The target is a DUF3221 domain-containing protein from Fictibacillus: MRYALILITINMLLFGCSSTTFFEGELLENKKVHLIVDCSDEVNRGENNVKDLGYLCKVVVTVKTVFLNENSEKINSEQLQNGANLKIVLYGPSKISKNVESREVEAKEIHMLTD

The starting binder is a nanobody: QVQLVESGGGLVQAGDSLRLACAASGITDSILIMGWFRQAPGKEREYIARIIWSSGSTYYADSVKGRYTISRDNAKNTAYLQMNSLKPEDTANYYCAAQELRETGGRTVPDEYWGQGTQVTVSS

Predicted structure:
Amino acid sequence: MRYALILITINMLLFGCSSTTFFEGELLENKKVHLIVDCSDEVNRGENNVKDLGYLCKVVVTVKTVFLNENSEKINSEQLQNGANLKIVLYGPSKISKNVESREVEAKEIHMLTD
Amino acid sequence: QVQLVESGGGLVQAGDSLRLACAASGITDSILIMGWFRQAPGKEREYIARIIWSSGSTYYADSVKGRYTISRDNAKNTAYLQMNSLKPEDTANYYCAAQELRETGGRTVPDEYWGQGTQVTVSS
């Protein structure tokens, strides 16, 4: 009982610091070993006044990364076109922030989204 | 070195329309995002709109949604801001901004450039 309560509290603190296990954004460039994704919405999550032009995320792609279309069918990364809306699924909770180092992340899955 | 030059500002009457232009020169890589901000005297700079250069996708602040339209001409490296139904509250110095991608030391850090601004004054 006591250890279970501590574990729940610790987990909530980690997530409660605006951490996320995924984010959505528009693909700006496909550089094959990584993607440049507009992650401004995640960086600004909970903010009612946007003050900066935008925030870019470097999404690292490895041989383990799974690419999926809108129907959750596997695709080739070369089928991603600039302008596509993507869901980037991470390996664990990450805080995506104005700090540039926080915006380099490794993708577990990359999903094409419908508009 | 990227330079941004705004034009099209001036004195107009409430209800008028105005079109601003932001011409980019000195581009060494590709522009990713261009956008507009404004700053009224004694206030913080306010985001207005941005456009994703390659796709043409647009994003607007709630304060101007429905009245302002951002667009671009890729061949001229120019972004435009069409402002309709202008109000005295739209009086401000309007700044263009752009991001160009630069990768340094294994990091992806956008270079951000700002114009000198163009004044828009809306009289009642």
């Amino acid at each position: 009982m006591r250890y279970a309560l501590i574990l729940i509290t610790i987990n909530m603190l980690l997530f409660g610091c605006s951490s996320t296990t995924f984010f959505e954004g528009e693909l700006l460039e496909n550089k094959k070993v990584h993607l440049i994704v507009d992650c401004s919405d995640e960086v600004n999550r909970g903010e009612n006044n946007v003050k900066d032009l935008g925030y870019l995320c470097k999404v690292v792609v490895t041989v383990k990364t799974v690419f999926l279309n809108e129907n959750s069918e596997k695709i080739n990364s070369e089928q991603l076109q600039n302008g596509a809306n993507l869901k980037i699924v991470l390996y664990g909770p990450s805080k995506i922030s104005k700090n540039v180092e926080s915006r380099e992340v490794e993708a577990k899955e990359i999903h094409m989204l419908t508009d | 070195q990227v330079q941004l030059v705004e034009s099209g500002g001036g004195l107009v009457q409430a209800g008028d329309s105005l079109r601003l232009a932001c011409a980019a020169s000195g581009i060494t890589d590709s522009i990713l995002i261009m956008g507009w901000f404004r700053q009224a005297p004694g206030k913080e700079r306010e985001y207005i709109a941005r456009i994703i250069w390659s796709s043409g996708s647009t994003y607007y602040a709630d304060s101007v949604k429905g009245r302002y339209t951002i667009s671009r001409d890729n061949a001229k490296n120019t972004a435009y801001l069409q402002m309709n139904s202008l109000k005295p509250e739209d009086t401000a110095n309007y700044y263009c901004a752009a991001q160009e991608l630069r990768e340094t030391g294994g990091r992806t850090v956008p270079d951000e450039y700002w114009g000198q601004g163009t004044q828009v004054t809306v009289s009642s």

The site spans target strands carrying acidic Glu26, Glu29 and Asp38 among hydrophobic Leu28, Ile36 and Leu56, plus a loop from Val50 to Tyr55. Numbering runs sequentially along each chain, without an antibody scheme. All structures and binding effects here are computed, not measured, and may be mistaken.

## Step 1

What does R50S+I52Y do in CDR2?

Predicted binding is weaker than at the start. Binder Ser50 loses arginine's salt bridge to target Asp38 and most contact with Leu53. Binder Tyr52 hydrogen-bonds to that aspartate but leaves target Leu28. A neutral hydrogen bond may be a poor substitute for the charge pair.

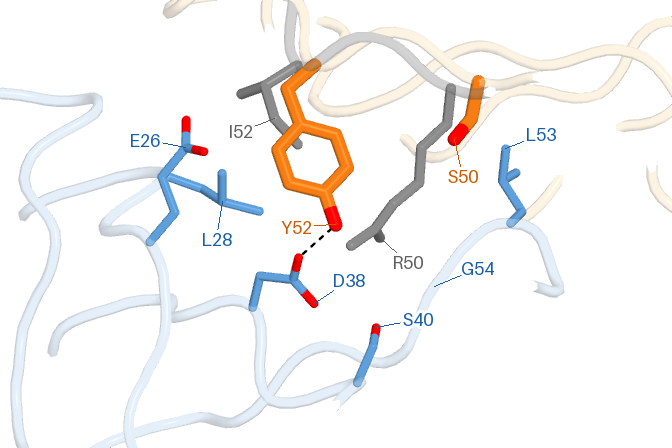
R50S+I52Y is shown near target Glu26, Asp38 and Leu53, with old side chains gray, new ones orange and target residues blue. The close-ups each come from a single predicted structure, whose polar contacts are dashed; only those that persist from model to model count as bonds in the text.

## Step 2

How does I33F+E103I compare with the start?

It scores above it, and both changes are kept. In CDR1, Phe33 extends isoleucine's contact with target Leu53 to Asp38, Gly54 and Leu56. In CDR3, Ile103 trades polar bonds to target Lys31 and His34 for packing against Glu29 and Ile36. Either change may help by burying more surface.

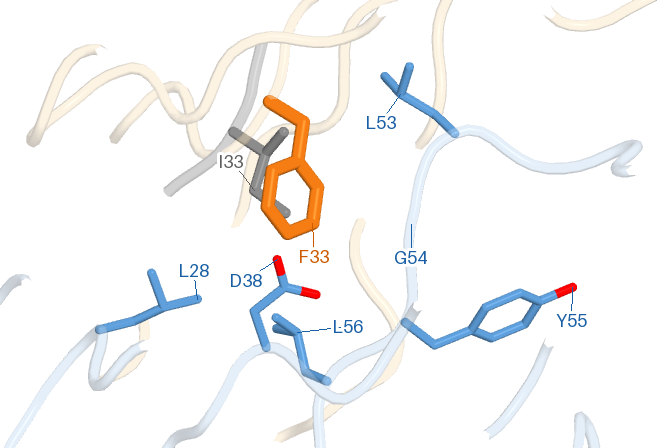
I33F is shown with target Asp38, Leu53, Gly54 and Leu56.

## Step 3

What follows from adding Y59N+T108M?

Predicted binding is stronger, making this the best design so far. In CDR3, Met108 keeps threonine's contacts with target Leu56, Cys57 and Lys58 and also lies against Val100 and Arg103. In CDR2, Asn59 gives up only glancing contacts. Methionine's longer, flexible chain is a plausible cause, though it is not tested alone.

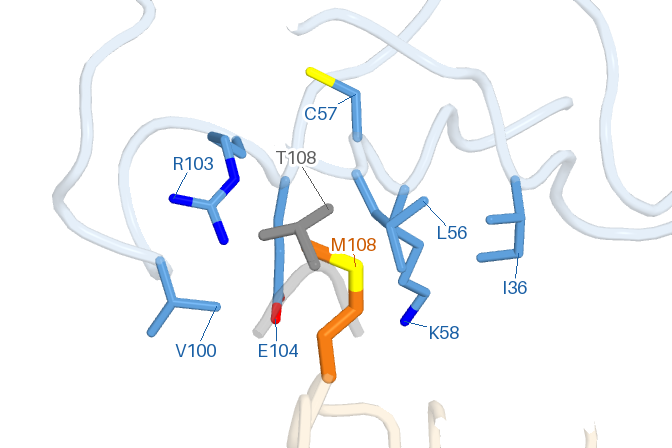
T108M is shown near target Leu56, Lys58 and Val100, with the old binder laid onto the new pose.

## Step 4

How does F33Y+P110K fare?

It scores below the best design so far. Binder Tyr33 adds hydrogen bonds to target Asp38 and the Tyr55 backbone but leaves Leu28. In CDR3, Lys110 swaps proline's contact with target Val100 for a salt bridge to Asp52. The new bonds may not repay the cost of taking polar groups out of water.

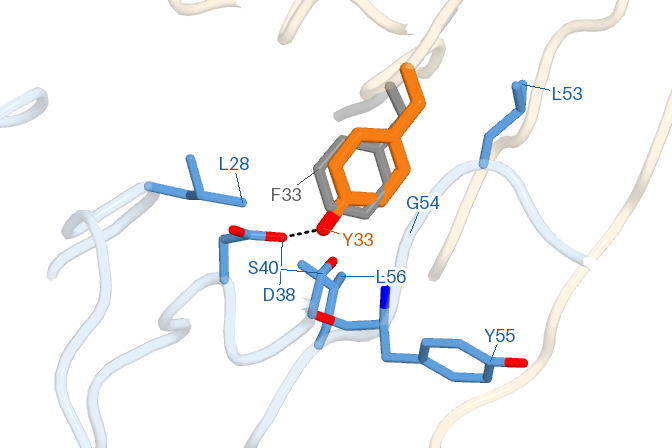
F33Y appears with target Leu28, Asp38 and Tyr55.

## Step 5

What happens with R50M+Q99R?

Predicted binding is far weaker. Binder Arg50 had paired with target Asp38, while Gln99 in CDR3 hydrogen-bonded to the backbone of target Gly54. The variant cannot be placed reliably, so disruption of these anchors is only a likely explanation.

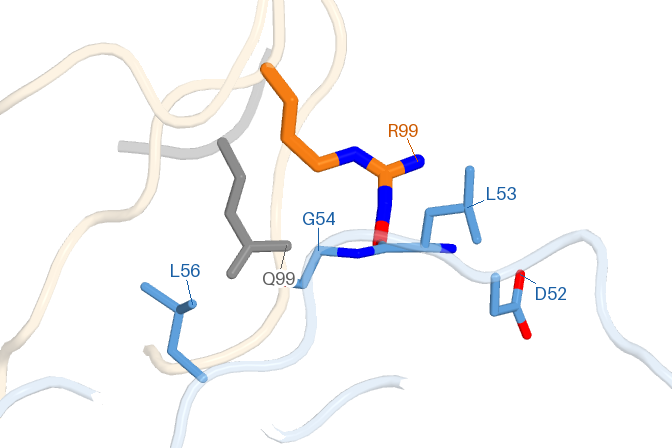
Q99R is shown beside target Asp52, Leu53 and Gly54.

## Step 6

Where does S54D+G106I land?

It scores below the best design so far. In CDR2, Asp54 loses serine's faint contact with target Leu28. In CDR3, Gly106 had a backbone hydrogen bond to target Lys58, which Ile106 merely grazes, and binder Met108 loses some packing. A branched residue may distort a loop shape that glycine allows.

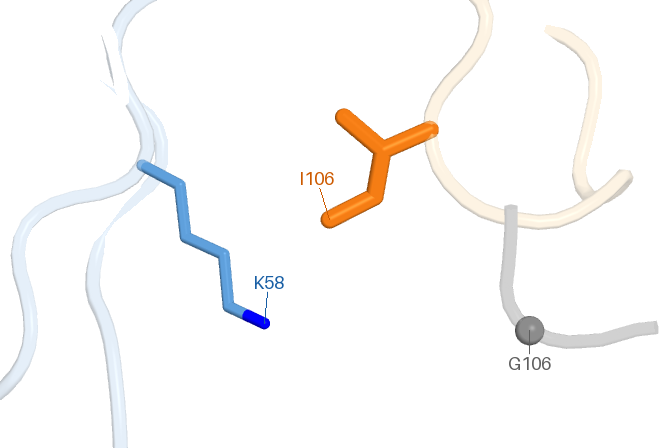
G106I is shown at target Lys58, with the old binder laid onto the new pose.

## Step 7

What is the effect of A97Y+G106R in CDR3?

Predicted binding is much weaker, and no dependable model of the complex emerges. Binder Ala97 had brushed target Leu53, and binder Gly106 had bonded to target Lys58. Crowding, or repulsion between arginine and that lysine, could be responsible.

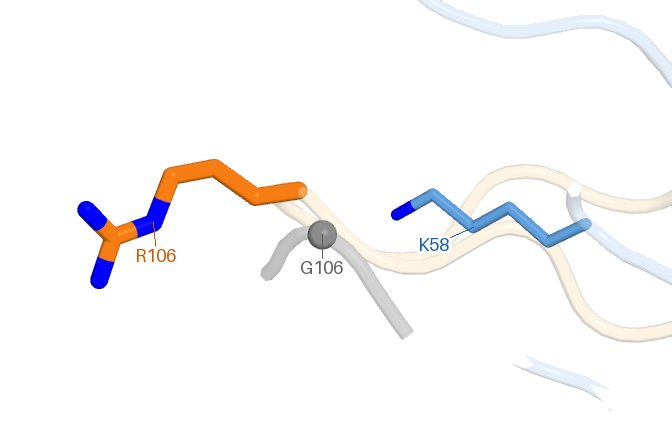
G106R appears beside target Lys58.

## Step 8

How does G35S+A98M compare?

It scores far below the best design so far. Ser35 in CDR1 and Met98 in CDR3 only skim target Leu53, like their predecessors, but binder Phe33 loses target Asp38 and Tyr55. The added bulk may shift the binder's own loops.

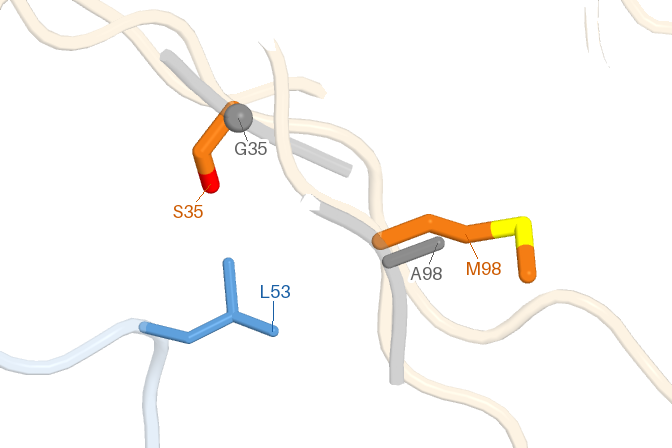
G35S+A98M is shown around target Leu53.

## Step 9

What does S30D+G35D do in CDR1?

It makes predicted binding far weaker. Binder Asp30 loses serine's hydrogen bond to target Glu29, and binder Asp35 hardly reaches target Leu53. Binder Phe33 again loses contacts. Extra negative charge probably suits this acidic site poorly.

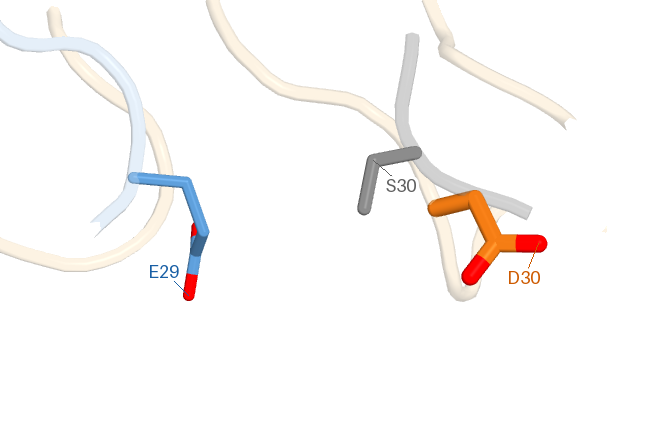
S30D is shown with target Glu29.

## Step 10

What comes of G35Y+S55F?

The pair scores far below the best design so far. Binder Tyr35 meets target Leu53 and bonds to the Gly54 backbone, while binder Phe33 loses that leucine, suggesting competition for space. In CDR2, Phe55 trades serine's hydrogen bond to target Glu26 for contact with Leu28, Asn82 and Gly83.

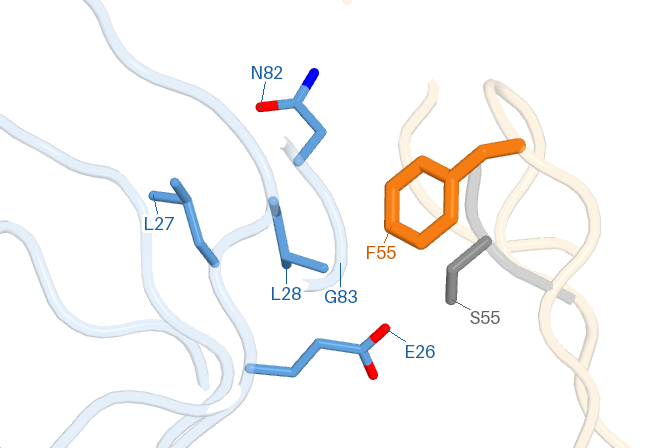
S55F appears among target Glu26, Leu28, Asn82 and Gly83.

## Step 11

How does L32A+L101Y fare?

Predicted binding is stronger, and both changes carry forward. In CDR3, Tyr101 retains leucine's packing against target Ile36 and Leu56 and adds packing and a hydrogen bond with Glu29. In CDR1, Ala32 withdraws from target Leu28 and Glu29 but keeps Leu56. Tyrosine seems suited to this boundary between hydrophobic and acidic surface, and alanine may give it room.

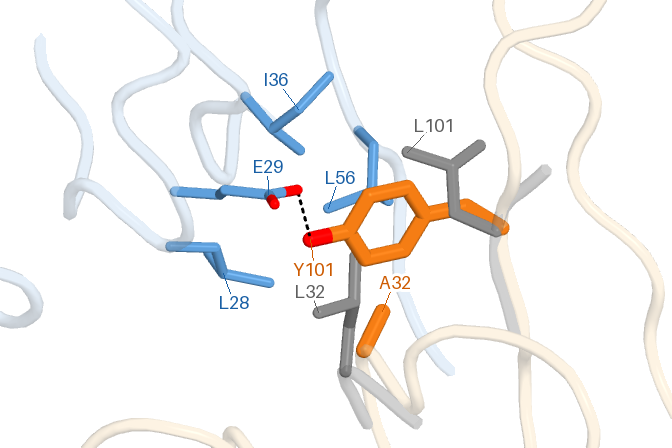
L32A+L101Y is shown with target Leu28, Glu29, Ile36 and Leu56.

## Step 12

Where does G35Q+I52M land?

It scores far below the best design so far. Binder Met52 touches the same residues as isoleucine. Binder Gln35 gains packing against target Leu53 and a bond to the Gly54 backbone, but apparently displaces its neighbors: binder Phe33 leaves that leucine, and binder Arg50 loses its salt bridge.

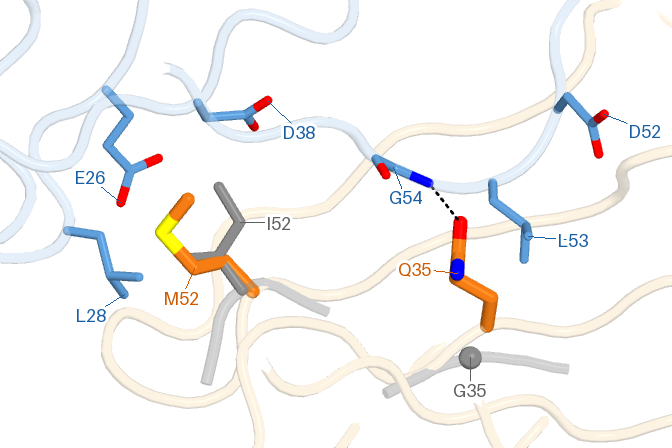
G35Q+I52M appears with target Glu26, Asp38, Leu53 and Gly54.

## Step 13

What happens with G35Q+E112S?

Predicted binding is weaker than for the best design so far. In CDR3, Ser112 loses most of glutamate's contact with target Leu53. Binder Gln35 makes the same contacts as in step 12, and the losses at binder Phe33 and Arg50 recur, pointing to glutamine as their source.

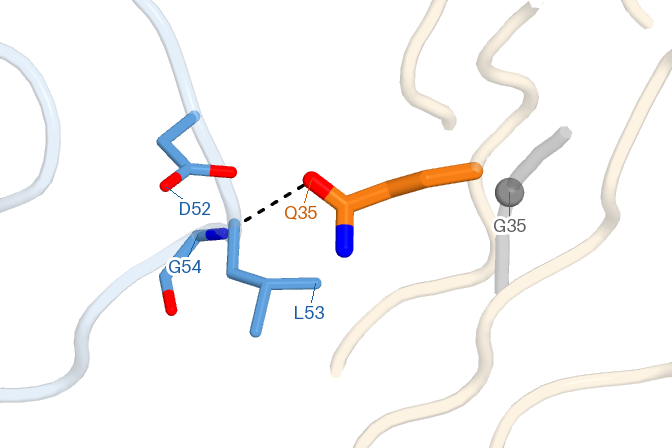
G35Q is shown beside target Asp52, Leu53 and Gly54.

## Step 14

What is the effect of A32L+A98L?

The variant scores far below the best design so far. Binder residue 32 still meets target Leu56, and binder residue 98 still only grazes target Leu53. The modest contact shifts elsewhere do not explain so large a drop. Since earlier designs tolerate Leu32, crowding within the binder at position 98 is a reasonable suspect.

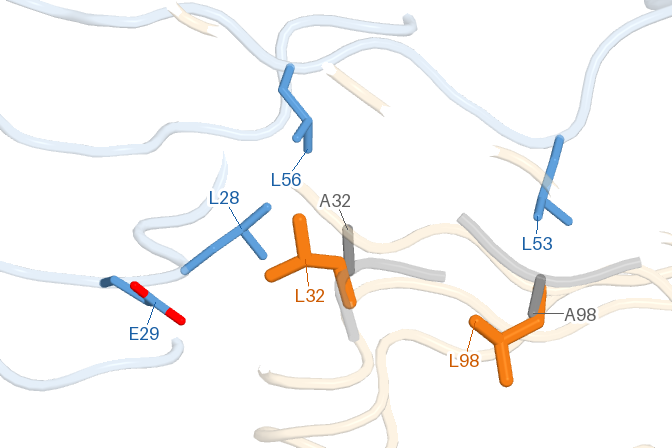
A32L+A98L is shown near target Leu28, Leu53 and Leu56.

## Step 15

What comes of R50Y+Q99P?

Predicted binding is far weaker, with no trustworthy placement of the binder. Tyrosine cannot reproduce arginine's salt bridge to target Asp38. Proline lacks glutamine's amide for bonding to target Gly54 and may also bend CDR3.

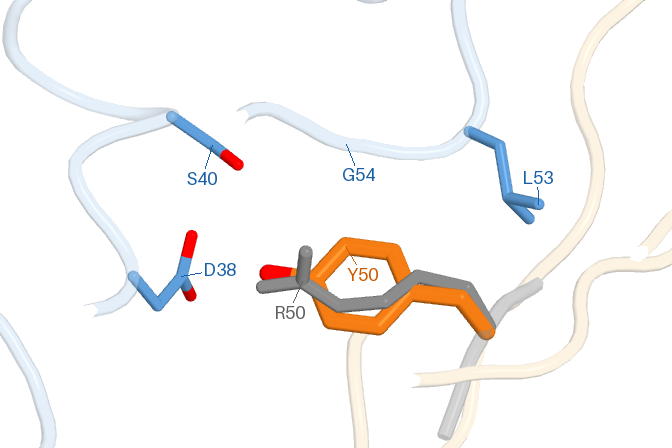
R50Y is shown near target Asp38 and Leu53, with the variant laid onto the earlier design's pose.

## Step 16

How does Y101A+P110A compare?

It scores below the best design so far. Binder Ala101 loses tyrosine's contacts with target Glu29 and Ile36 and scarcely reaches Leu56, while binder Ala110 loses proline's contact with target Val100. Both alanines seem too small to cover these surfaces.

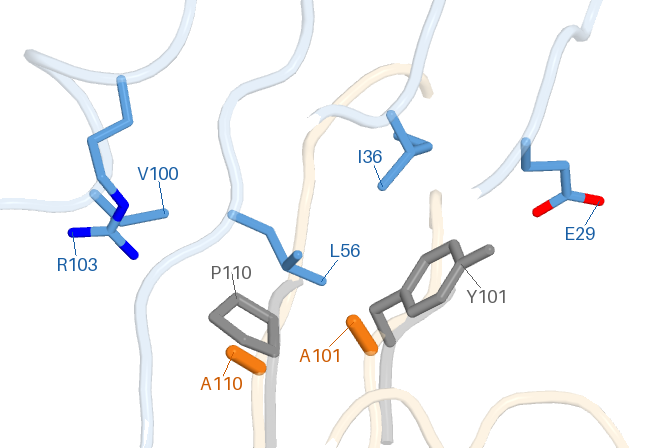
Y101A+P110A appears with target Glu29, Ile36, Leu56 and Val100.

## The resulting design

The best design overall carries L32A+I33F+Y59N+L101Y+E103I+T108M. It scores far above the start, and its interface is predicted with confidence.

Its sequence is: QVQLVESGGGLVQAGDSLRLACAASGITDSIAFMGWFRQAPGKEREYIARIIWSSGSTNYADSVKGRYTISRDNAKNTAYLQMNSLKPEDTANYYCAAQEYRITGGRMVPDEYWGQGTQVTVSS

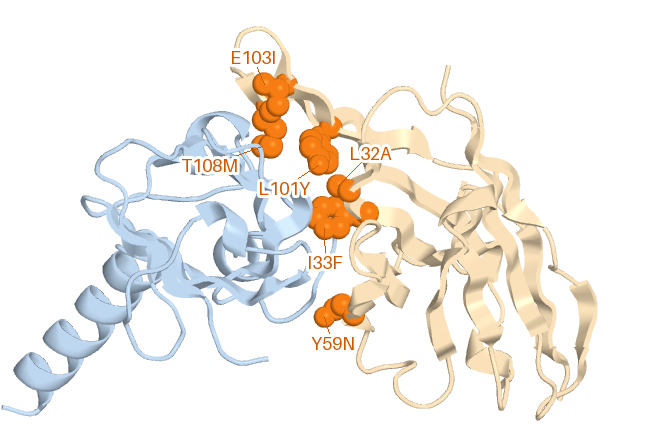
The whole complex shows the target in pale blue and the binder in pale orange, with side chains that differ from the start as orange spheres.

## What this target wants

The predictions favor broad hydrophobic coverage of target Ile36, Leu53 and Leu56. The binder supplies it with a nonpolar ring at 33, a long flexible side chain at 108, and a tyrosine at 101 that also bonds to target Glu29. Small Ala32 and hydrophobic Ile103 accompany them, though paired changes leave individual contributions uncertain.

The favored designs also keep the binder's polar anchors: Arg50 to target Asp38, Ser55 and Ser57 to target Glu26, Gln99 to target Gly54, and the Gly106 backbone to target Lys58.

The predictions argue against replacing binder Gly35, Arg50 or Gly106, enlarging binder Ala98, or adding aspartates to CDR1 and CDR2. New contacts appear to be worth little when they displace these anchors or the ring at 33.